Biochemist: The target is a DUF6894 domain-containing protein from Mesorhizobium: MALYYFDIDENGDLYPDDQGTNCEDFPQVKREAISALVDMIKESLPDGDHHRLSIKVRNDSGTIVLQVALNFDVEAEHRSARTSPDSHV

The starting antibody Fv, with heavy (HC) and light (LC) chains each numbered sequentially, is: VH: QVQLVQSGAEVKKPGASVKVSCKGSGYTSDWRFVHWVRQAPGQRLEWIGEIDVNRGGAKYNQKFKGRVTLTVDISASTAYMELSSLRSEDTAVYYCARSIASVIKDGVLDIWGQGTLVTVSS VL: DVVMTQSPLSLPVTPGEPASISCRSSQSLLSSFGKNKLNWYLQKPGQSPQLLIYGASNRDSGVPDRFSGSGSGTDFTLKISRVEAEDVGVYYCMQYFESPLTFGQGTKVEIK

Predicted starting complex, target first:
């Protein structure tokens, strides 16, 4: 068991982990971080075109031992260089 | 050490509004939401909504949409719930509760206020 | 809305004996990463609810180890291995898989 801190950054809003959590091993640390990242993006699917979410895991010495991140981007399909559809021509 | 202290009991007539306050011991960087939950006499707990204490965005139980407004005053570490168009069925104890932004303890209402009795009677 | 159903609604117990409370949801609370989005709360007489178990099976800090949670998907159980006088009150399960958050009816545990 070792103590780890899971800091969350969502679109620049920082949520430092002040409490920490004991984890049995590093595979558990990685699993928890990835699971949370996926759950958070699913729950907060944005109404904008861009969403950034990252988790940085610190050990009790303050060293970052893992970083996971997701970027969600919405782009209109390959018409970015063209004018509107009425210019289909 | 972390505490939520709510405003005192209220007696209201049907059609009035009530605004309940919920003061924290300081919103730390890990606070994410203040939730509001009510309990009518002899009934189950009922979630009203939540407000993001950093962004001010609120989600509401659709049952209360249009009658409830959640706000937060970050500088005062105080969340508010206002319920309008009161009816006798709104008589209940109203609780605030916090959740933190957490990878491990997501969705946890770990600190609750003491509750505020709102009585709606003619 | 996800409907949460508890059984029994009233549970008189003899001190020192085990107690078991069932909670069933109208849909699975199991996330795609294998986390059950279910918490248990205790409301002691005249008090606010307090957290006991989060994520179906994890005891909150300071909760005695006589409390344990189990189950997955739609069926969950809270067990008290030896009921003590201080354990009386109403136990609620709560789901947070989707909005609105919903609670079970409560199970009133009392000493007989």
């Amino acid at each position: 068991m070792a103590l780890y801190y899971f800091d969350i950054d969502e679109n620049g809003d920082l949520y430092p982990d002040d409490q920490g959590t004991n984890c049995e091993d590093f595979p558990q640390v990685k699993r928890e971080a990835i699971s949370a990242l996926v759950d958070m993006i699913k729950e907060s699917l944005p109404d904008g075109d861009h969403h950034r979410l990252s988790i940085k895991v610190r050990n009790d010495s303050g060293t970052i031992v893992l970083q996971v991140a997701l970027n969600f981007d919405v782009e209109a399909e390959h018409r970015s260089a063209r004018t509107s559809p009425d210019s289909h021509v | 050490q972390v505490q939520l202290v709510q405003s005192g009991a209220e007696v209201k007539k049907p059609g009035a509004s009530v605004k309940v306050s919920c003061k924290g011991s300081g919103y730390t960087s890990d606070w994410r939401f203040v939730h509001w939950v009510r309990q009518a006499p002899g009934q189950r707990l009922e979630w009203i909504g939540e407000i993001d204490v950093n962004r001010g965005g609120a989600k509401y139980n659709q049952k209360f949409k249009g009658r409830v407004t959640l706000t937060v005053d970050i500088s005062a570490s105080t969340a508010y719930m206002e319920l309008s168009s009161l009816r006798s069925e709104d008589t209940a104890v109203y609780y605030c509760a916090r959740s933190i932004a957490s990878v491990i303890k997501d969705g946890v209402l770990d600190i609750w206020g003491q509750g505020t009795l709102v009585t709606v009677s003619s | 809305d996800v409907v949460m159903t508890q059984s029994p609604l009233s549970l008189p117990v003899t001190p020192g004996e085990p107690a078991s409370i069932s909670c069933r949801s109208s849909q699975s609370l199991l996330s795609s990463f294998g986390k059950n989005k279910l918490n248990w709360y205790l409301q002691k007489p005249g008090q606010s609810p307090q957290l006991l178990i989060y994520g179906a099976s994890n005891r909150d800090s300071g909760v005695p180890d006589r409390f344990s949670g189990s189950g997955s998907g739609t069926d969950f159980t809270l067990k008290i291995s030896r009921v003590e006088a201080e354990d009386v009150g109403v136990y609620y399960c709560m789901q947070y898989f989707e909005s609105p958050l919903t609670f079970g009816q409560g199970t009133k545990v009392e000493i007989k």

Structural biologist: All the complexes are modeled, so structures and binding outcomes alike are predictions, not measurements.

Biochemist: The first step is HC N54->R in CDR-H2, where the asparagine grazes target Y15. Could it weaken the interaction?

Structural biologist: Unlikely; it is predicted to strengthen it greatly, and becomes the template. The arginine lies against target D13 and Y15, salt-bridges D13 and hydrogen-bonds to the L14 backbone. The pose shifts, and HC R32 gains target M40, E43 and S44, so some benefit may be indirect.

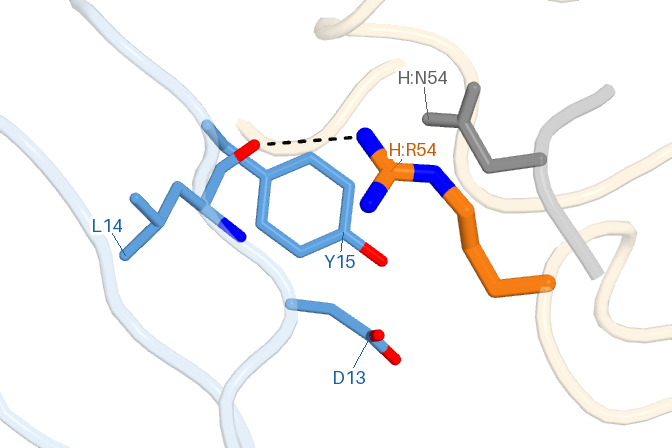
HC N54->R, old side chain gray and new orange, with target D13, L14 and Y15 in blue. Only one of the repeated predictions is pictured each time, with dashes for its possible hydrogen bonds; the text follows the consensus of the predictions, so the two can differ.

Biochemist: LC F33 in CDR-L1 rests on the target's helical I34, S35 and V38. With LC F33->L, does the binder become less sticky?

Structural biologist: Yes, less sticky in the prediction. Leucine keeps target I34 and S35 but loses V38, probably because it covers less helix than the ring.

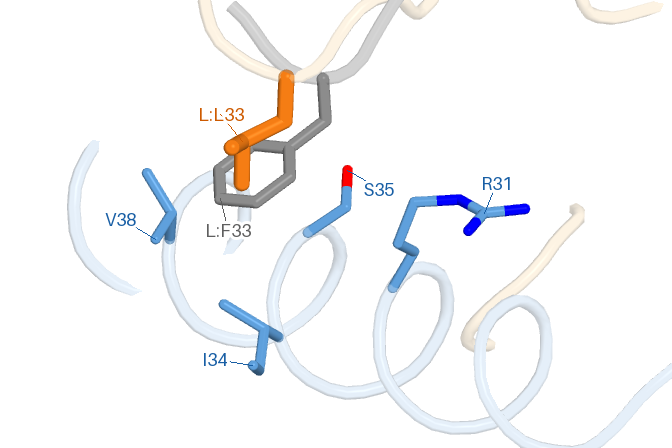
LC F33->L with target I34, S35 and V38.

Biochemist: HC R55 in CDR-H2 salt-bridges target D13 and hydrogen-bonds to the N11 backbone. Any binding penalty from HC R55->Y?

Structural biologist: Yes, a large predicted penalty. Tyrosine hydrogen-bonds to target D13 and the E10 backbone, but these bonds apparently cannot replace the charge pair.

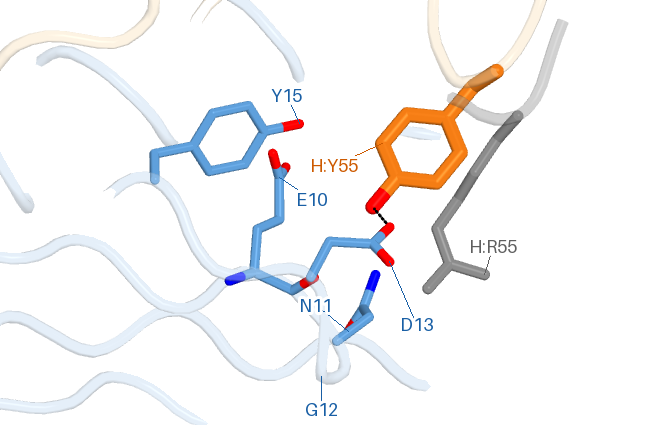
HC R55->Y with target E10, N11 and D13.

Biochemist: LC K37 in CDR-L1 forms a salt bridge with target D39. LC K37->E: keep or toss?

Structural biologist: Toss; predicted binding worsens sharply. No reliable pose emerges, but swapping attraction for repulsion between two acids is a plausible cause.

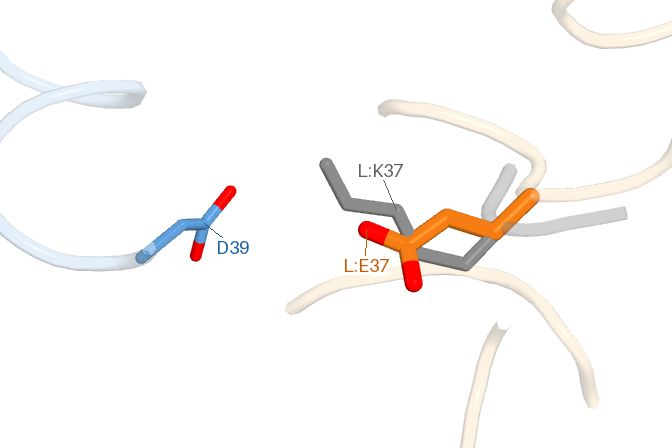
LC K37->E with target D39.

Biochemist: HC V103 in CDR-H3 nestles against target F6, E32 and A36. Could HC V103->N weaken the interaction?

Structural biologist: Yes, it is expected to weaken it greatly. The pose is uncertain, though a polar amide probably pays to shed water at this largely nonpolar spot.

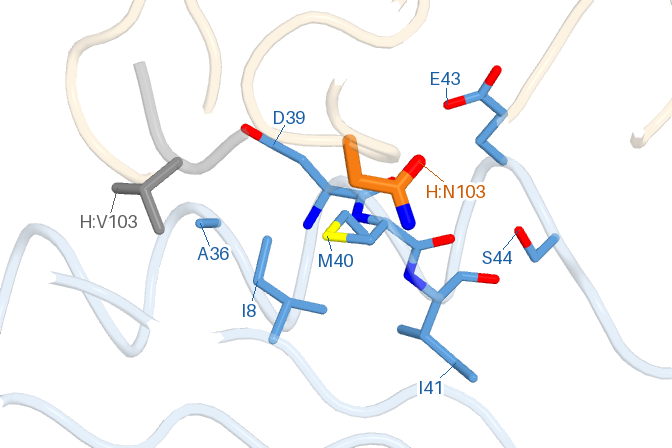
HC V103->N laid onto the template's pose, with target I8, A36 and M40.

Biochemist: Back to HC R55, which engages target N11 and D13. Does HC R55->F make the binder less sticky?

Structural biologist: Yes, far less sticky by prediction, with no trustworthy pose. Both aromatic replacements fare badly, suggesting that this acidic region calls for a positive charge.

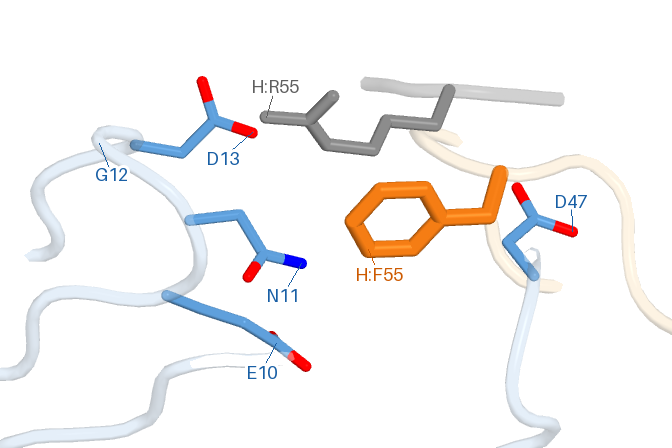
HC R55->F with target E10, N11 and D13.

Biochemist: Any penalty from HC V103->W, enlarging the valine that meets target F6, E32 and A36?

Structural biologist: Yes, a heavy computed penalty. The binder cannot be placed with confidence; tryptophan may simply be too big for the space between the target's strand and helix.

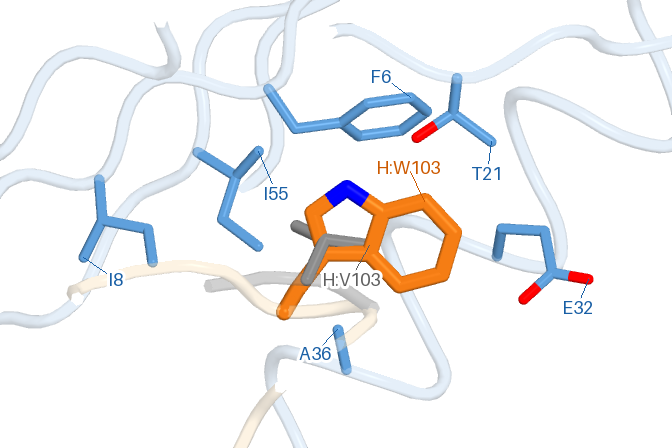
HC V103->W with target F6, E32 and A36.

Biochemist: And HC V103->Y, at that same contact with target F6, E32 and A36: keep or toss?

Structural biologist: Toss; modeled binding is much worse. Again there is no dependable pose, and crowding by a large ring is the likely reason.

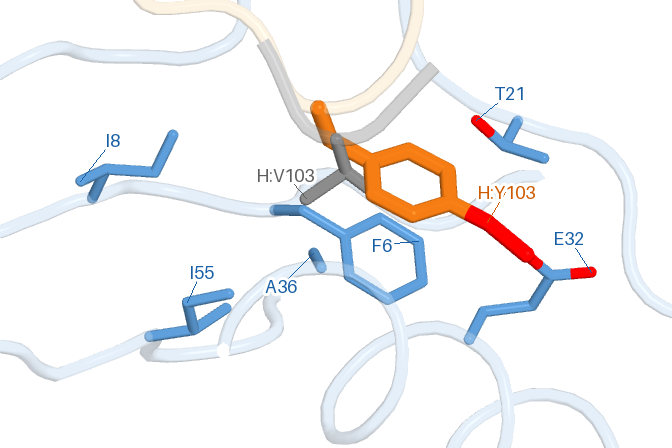
HC V103->Y with target F6, E32 and A36.

Biochemist: HC D106 in CDR-H3 sits near another negative charge, target E43. Could HC D106->I weaken the interaction?

Structural biologist: Unlikely; it is predicted to strengthen it, and joins HC R54 in the template. Isoleucine settles against the target helix at A36, D39 and M40. It probably both relieves repulsion and buries nonpolar surface, though this step cannot separate the two.

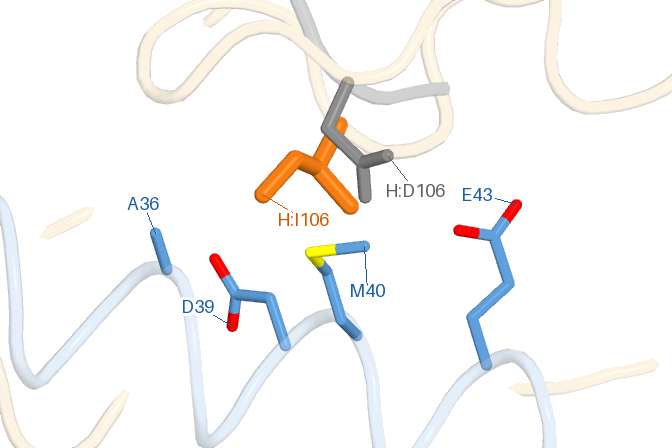
HC D106->I with target A36, D39, M40 and E43.

Biochemist: HC D30 in CDR-H1 only brushes target Y15. With HC D30->N, is the binder less sticky?

Structural biologist: No, about equally sticky as modeled, so the template stands. Asparagine's contact is just as faint, and the charge here seems to matter little in this pose.

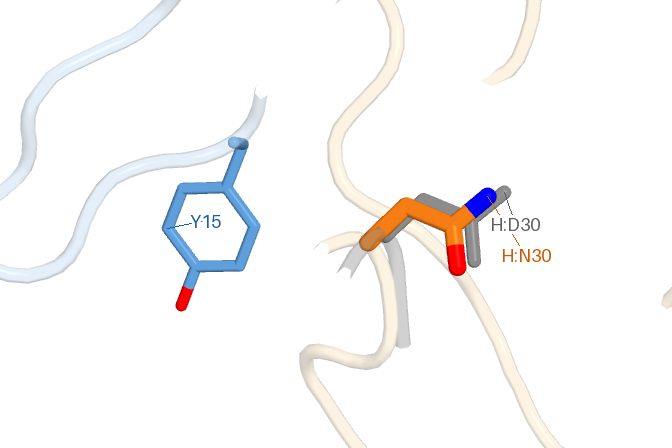
HC D30->N with target Y15.

Biochemist: Next door, HC S29 leans on P16 in a target loop. Any penalty from HC S29->I?

Structural biologist: Yes, a predicted penalty. Isoleucine finds no lasting contact, and HC R32 and R55 lose hydrogen bonds, although R55 gains salt bridges to target E10 and D47. The added bulk may disturb the neighboring binder loops.

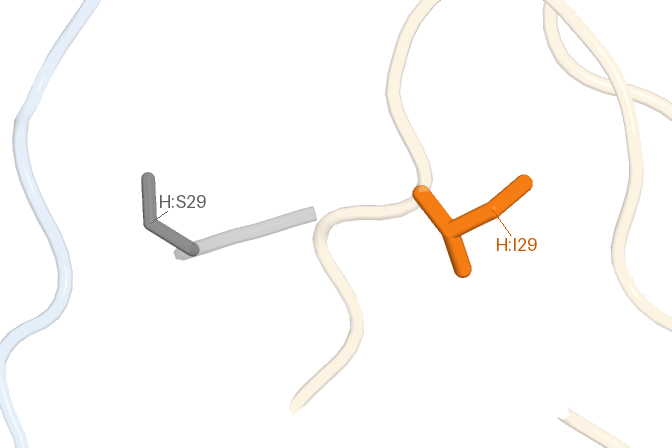
HC S29->I, with the old binder laid onto the new pose.

Biochemist: HC K59 in CDR-H2 skims target E43 and L45. HC K59->N: keep or toss?

Structural biologist: Either; predicted binding is essentially unaffected, and the template retains lysine. Asparagine hydrogen-bonds to the target's E43 backbone, perhaps merely replacing a bond to water.

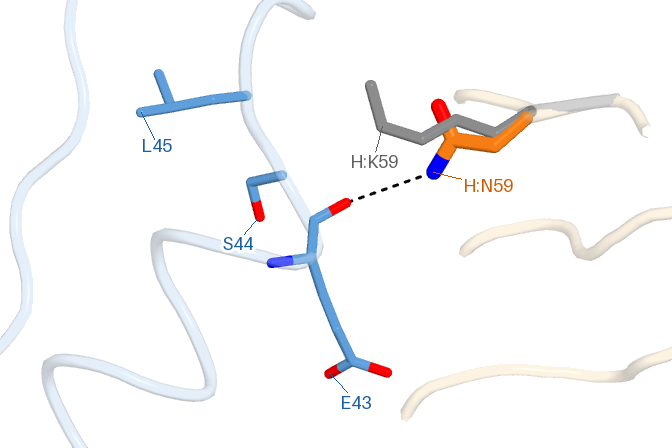
HC K59->N with target E43, S44 and L45.

Biochemist: HC R54 now lies along target D13 and Y15 and hydrogen-bonds to the L14 backbone. Could HC R54->T weaken the interaction?

Structural biologist: Yes, weaker binding is expected. Threonine scarcely reaches target D13 and Y15, and the backbone bond disappears. It is probably too short.

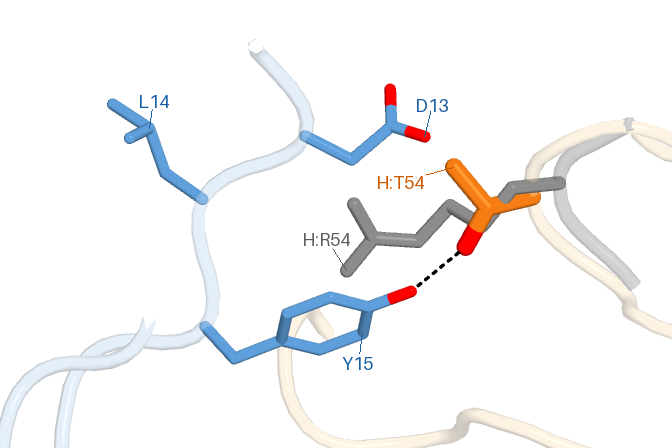
HC R54->T with target D13, L14 and Y15.

Biochemist: With HC R54->I, replacing that same arginine beside target D13, L14 and Y15, is the binder less sticky?

Structural biologist: Yes, less sticky in the model. Isoleucine keeps only target Y15, the pose moves, and HC R32 loses contacts including its salt bridge to target E43. Nonpolar contact alone seems a poor substitute for arginine's reach and polar tip.

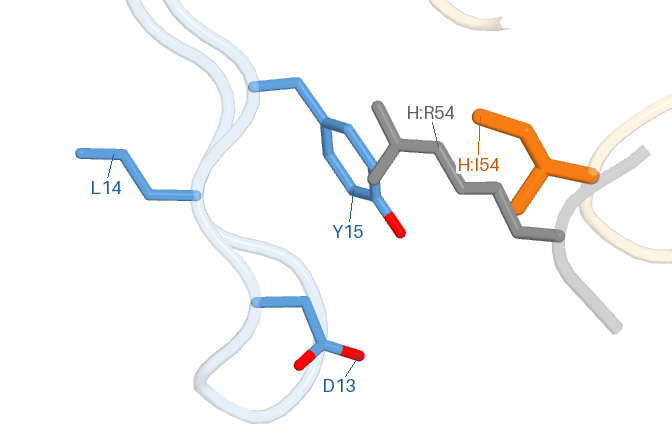
HC R54->I with target D13, L14 and Y15.

Biochemist: In this template HC V103 touches target F6 and A36. Any penalty from HC V103->I?

Structural biologist: None predicted, and no bonus either, so valine stays. Isoleucine holds both contacts and adds target T21, which HC I104 loses, so the exchange may cancel out.

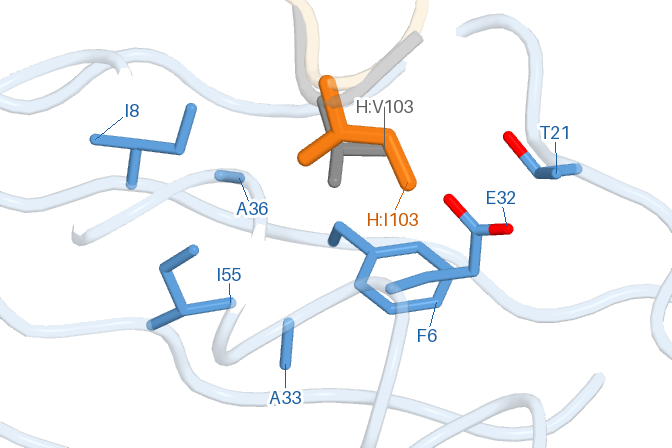
HC V103->I with target F6, T21 and A36.

Biochemist: HC R32 in CDR-H1 salt-bridges target E10 and E43, rests on Y15 and M40, and hydrogen-bonds to S44 and the M40 backbone. HC R32->K: keep or toss?

Structural biologist: Either; computed binding is about the same, and arginine stays. Lysine retains only the target E10 bridge and Y15 contact, hinting that those matter most.

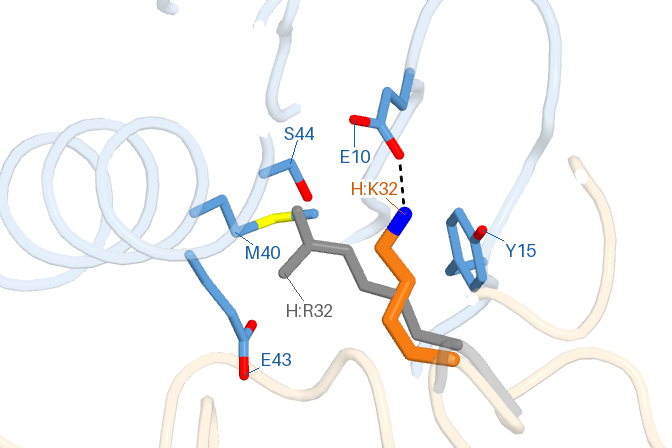
HC R32->K with target E10, Y15, M40, E43 and S44.

Biochemist: HC W31 in CDR-H1 makes glancing contact with target Y15. Could HC W31->F weaken the interaction?

Structural biologist: Unlikely; it is predicted to stay similar, leaving the template unchanged. Phenylalanine is equally peripheral, which may be why ring size makes little difference.

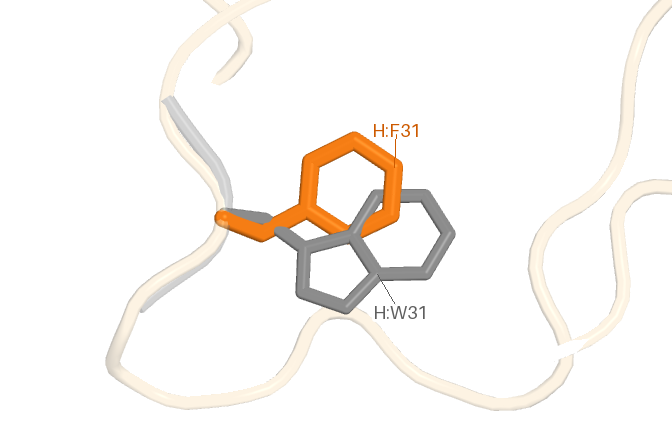
Close-up of HC W31->F.

Biochemist: HC D52 in CDR-H2 has no consistent target contact. With the mutation HC D52->K, does the binder become less sticky?

Structural biologist: No, it is predicted to become stickier, and the lysine is carried forward. It forms a salt bridge with target E10, which apparently outweighs the hydrogen bonds HC R32 loses to target M40 and S44.

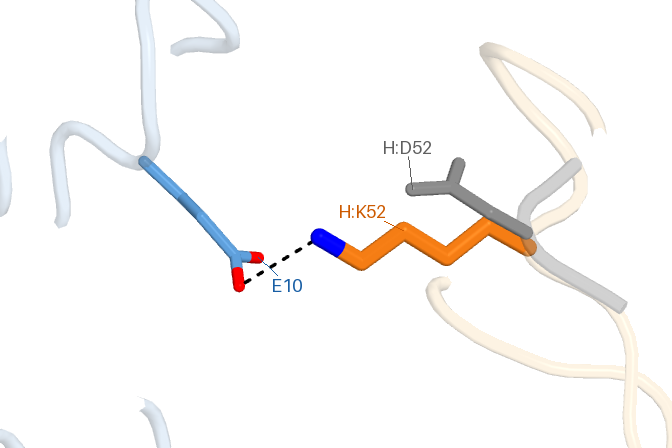
HC D52->K with target E10.

Biochemist: Which design ranks highest overall?

Structural biologist: HC D52->K/N54->R/D106->I, with a confidently modeled interface and far better predicted binding than the start: VH: QVQLVQSGAEVKKPGASVKVSCKGSGYTSDWRFVHWVRQAPGQRLEWIGEIKVRRGGAKYNQKFKGRVTLTVDISASTAYMELSSLRSEDTAVYYCARSIASVIKIGVLDIWGQGTLVTVSS VL: DVVMTQSPLSLPVTPGEPASISCRSSQSLLSSFGKNKLNWYLQKPGQSPQLLIYGASNRDSGVPDRFSGSGSGTDFTLKISRVEAEDVGVYYCMQYFESPLTFGQGTKVEIK

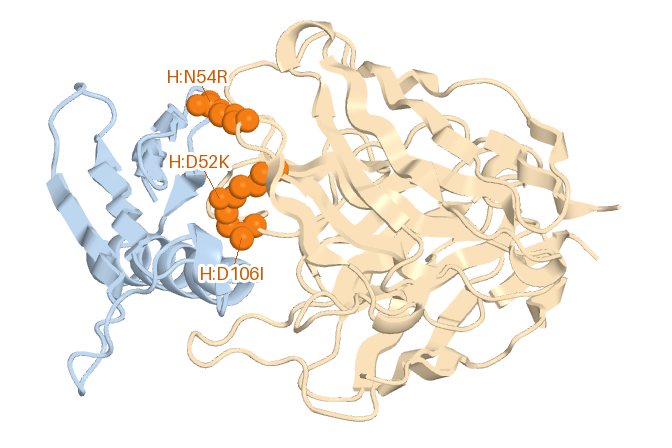
The final complex, target pale blue and binder pale orange, with HC D52->K/N54->R/D106->I as orange spheres.

Biochemist: So what does this target want from a binder?

Structural biologist: The predictions favor long, positive side chains facing its acids: HC K52 and either arginine or lysine at HC 32 for target E10, HC R54 and R55 around target D13, and LC K37 for target D39. LC K35 also pairs with target E32, though no step tests it.

They also favor well-sized nonpolar residues: valine or isoleucine at HC 103 against target F6 and A36, with HC I106 and LC F33 on the target's helix.

They disfavor large rings or asparagine at HC 103, aromatics at HC 55, shorter neutral residues at HC 54, isoleucine at HC 29, leucine at LC 33, and acids facing target D39 or E43.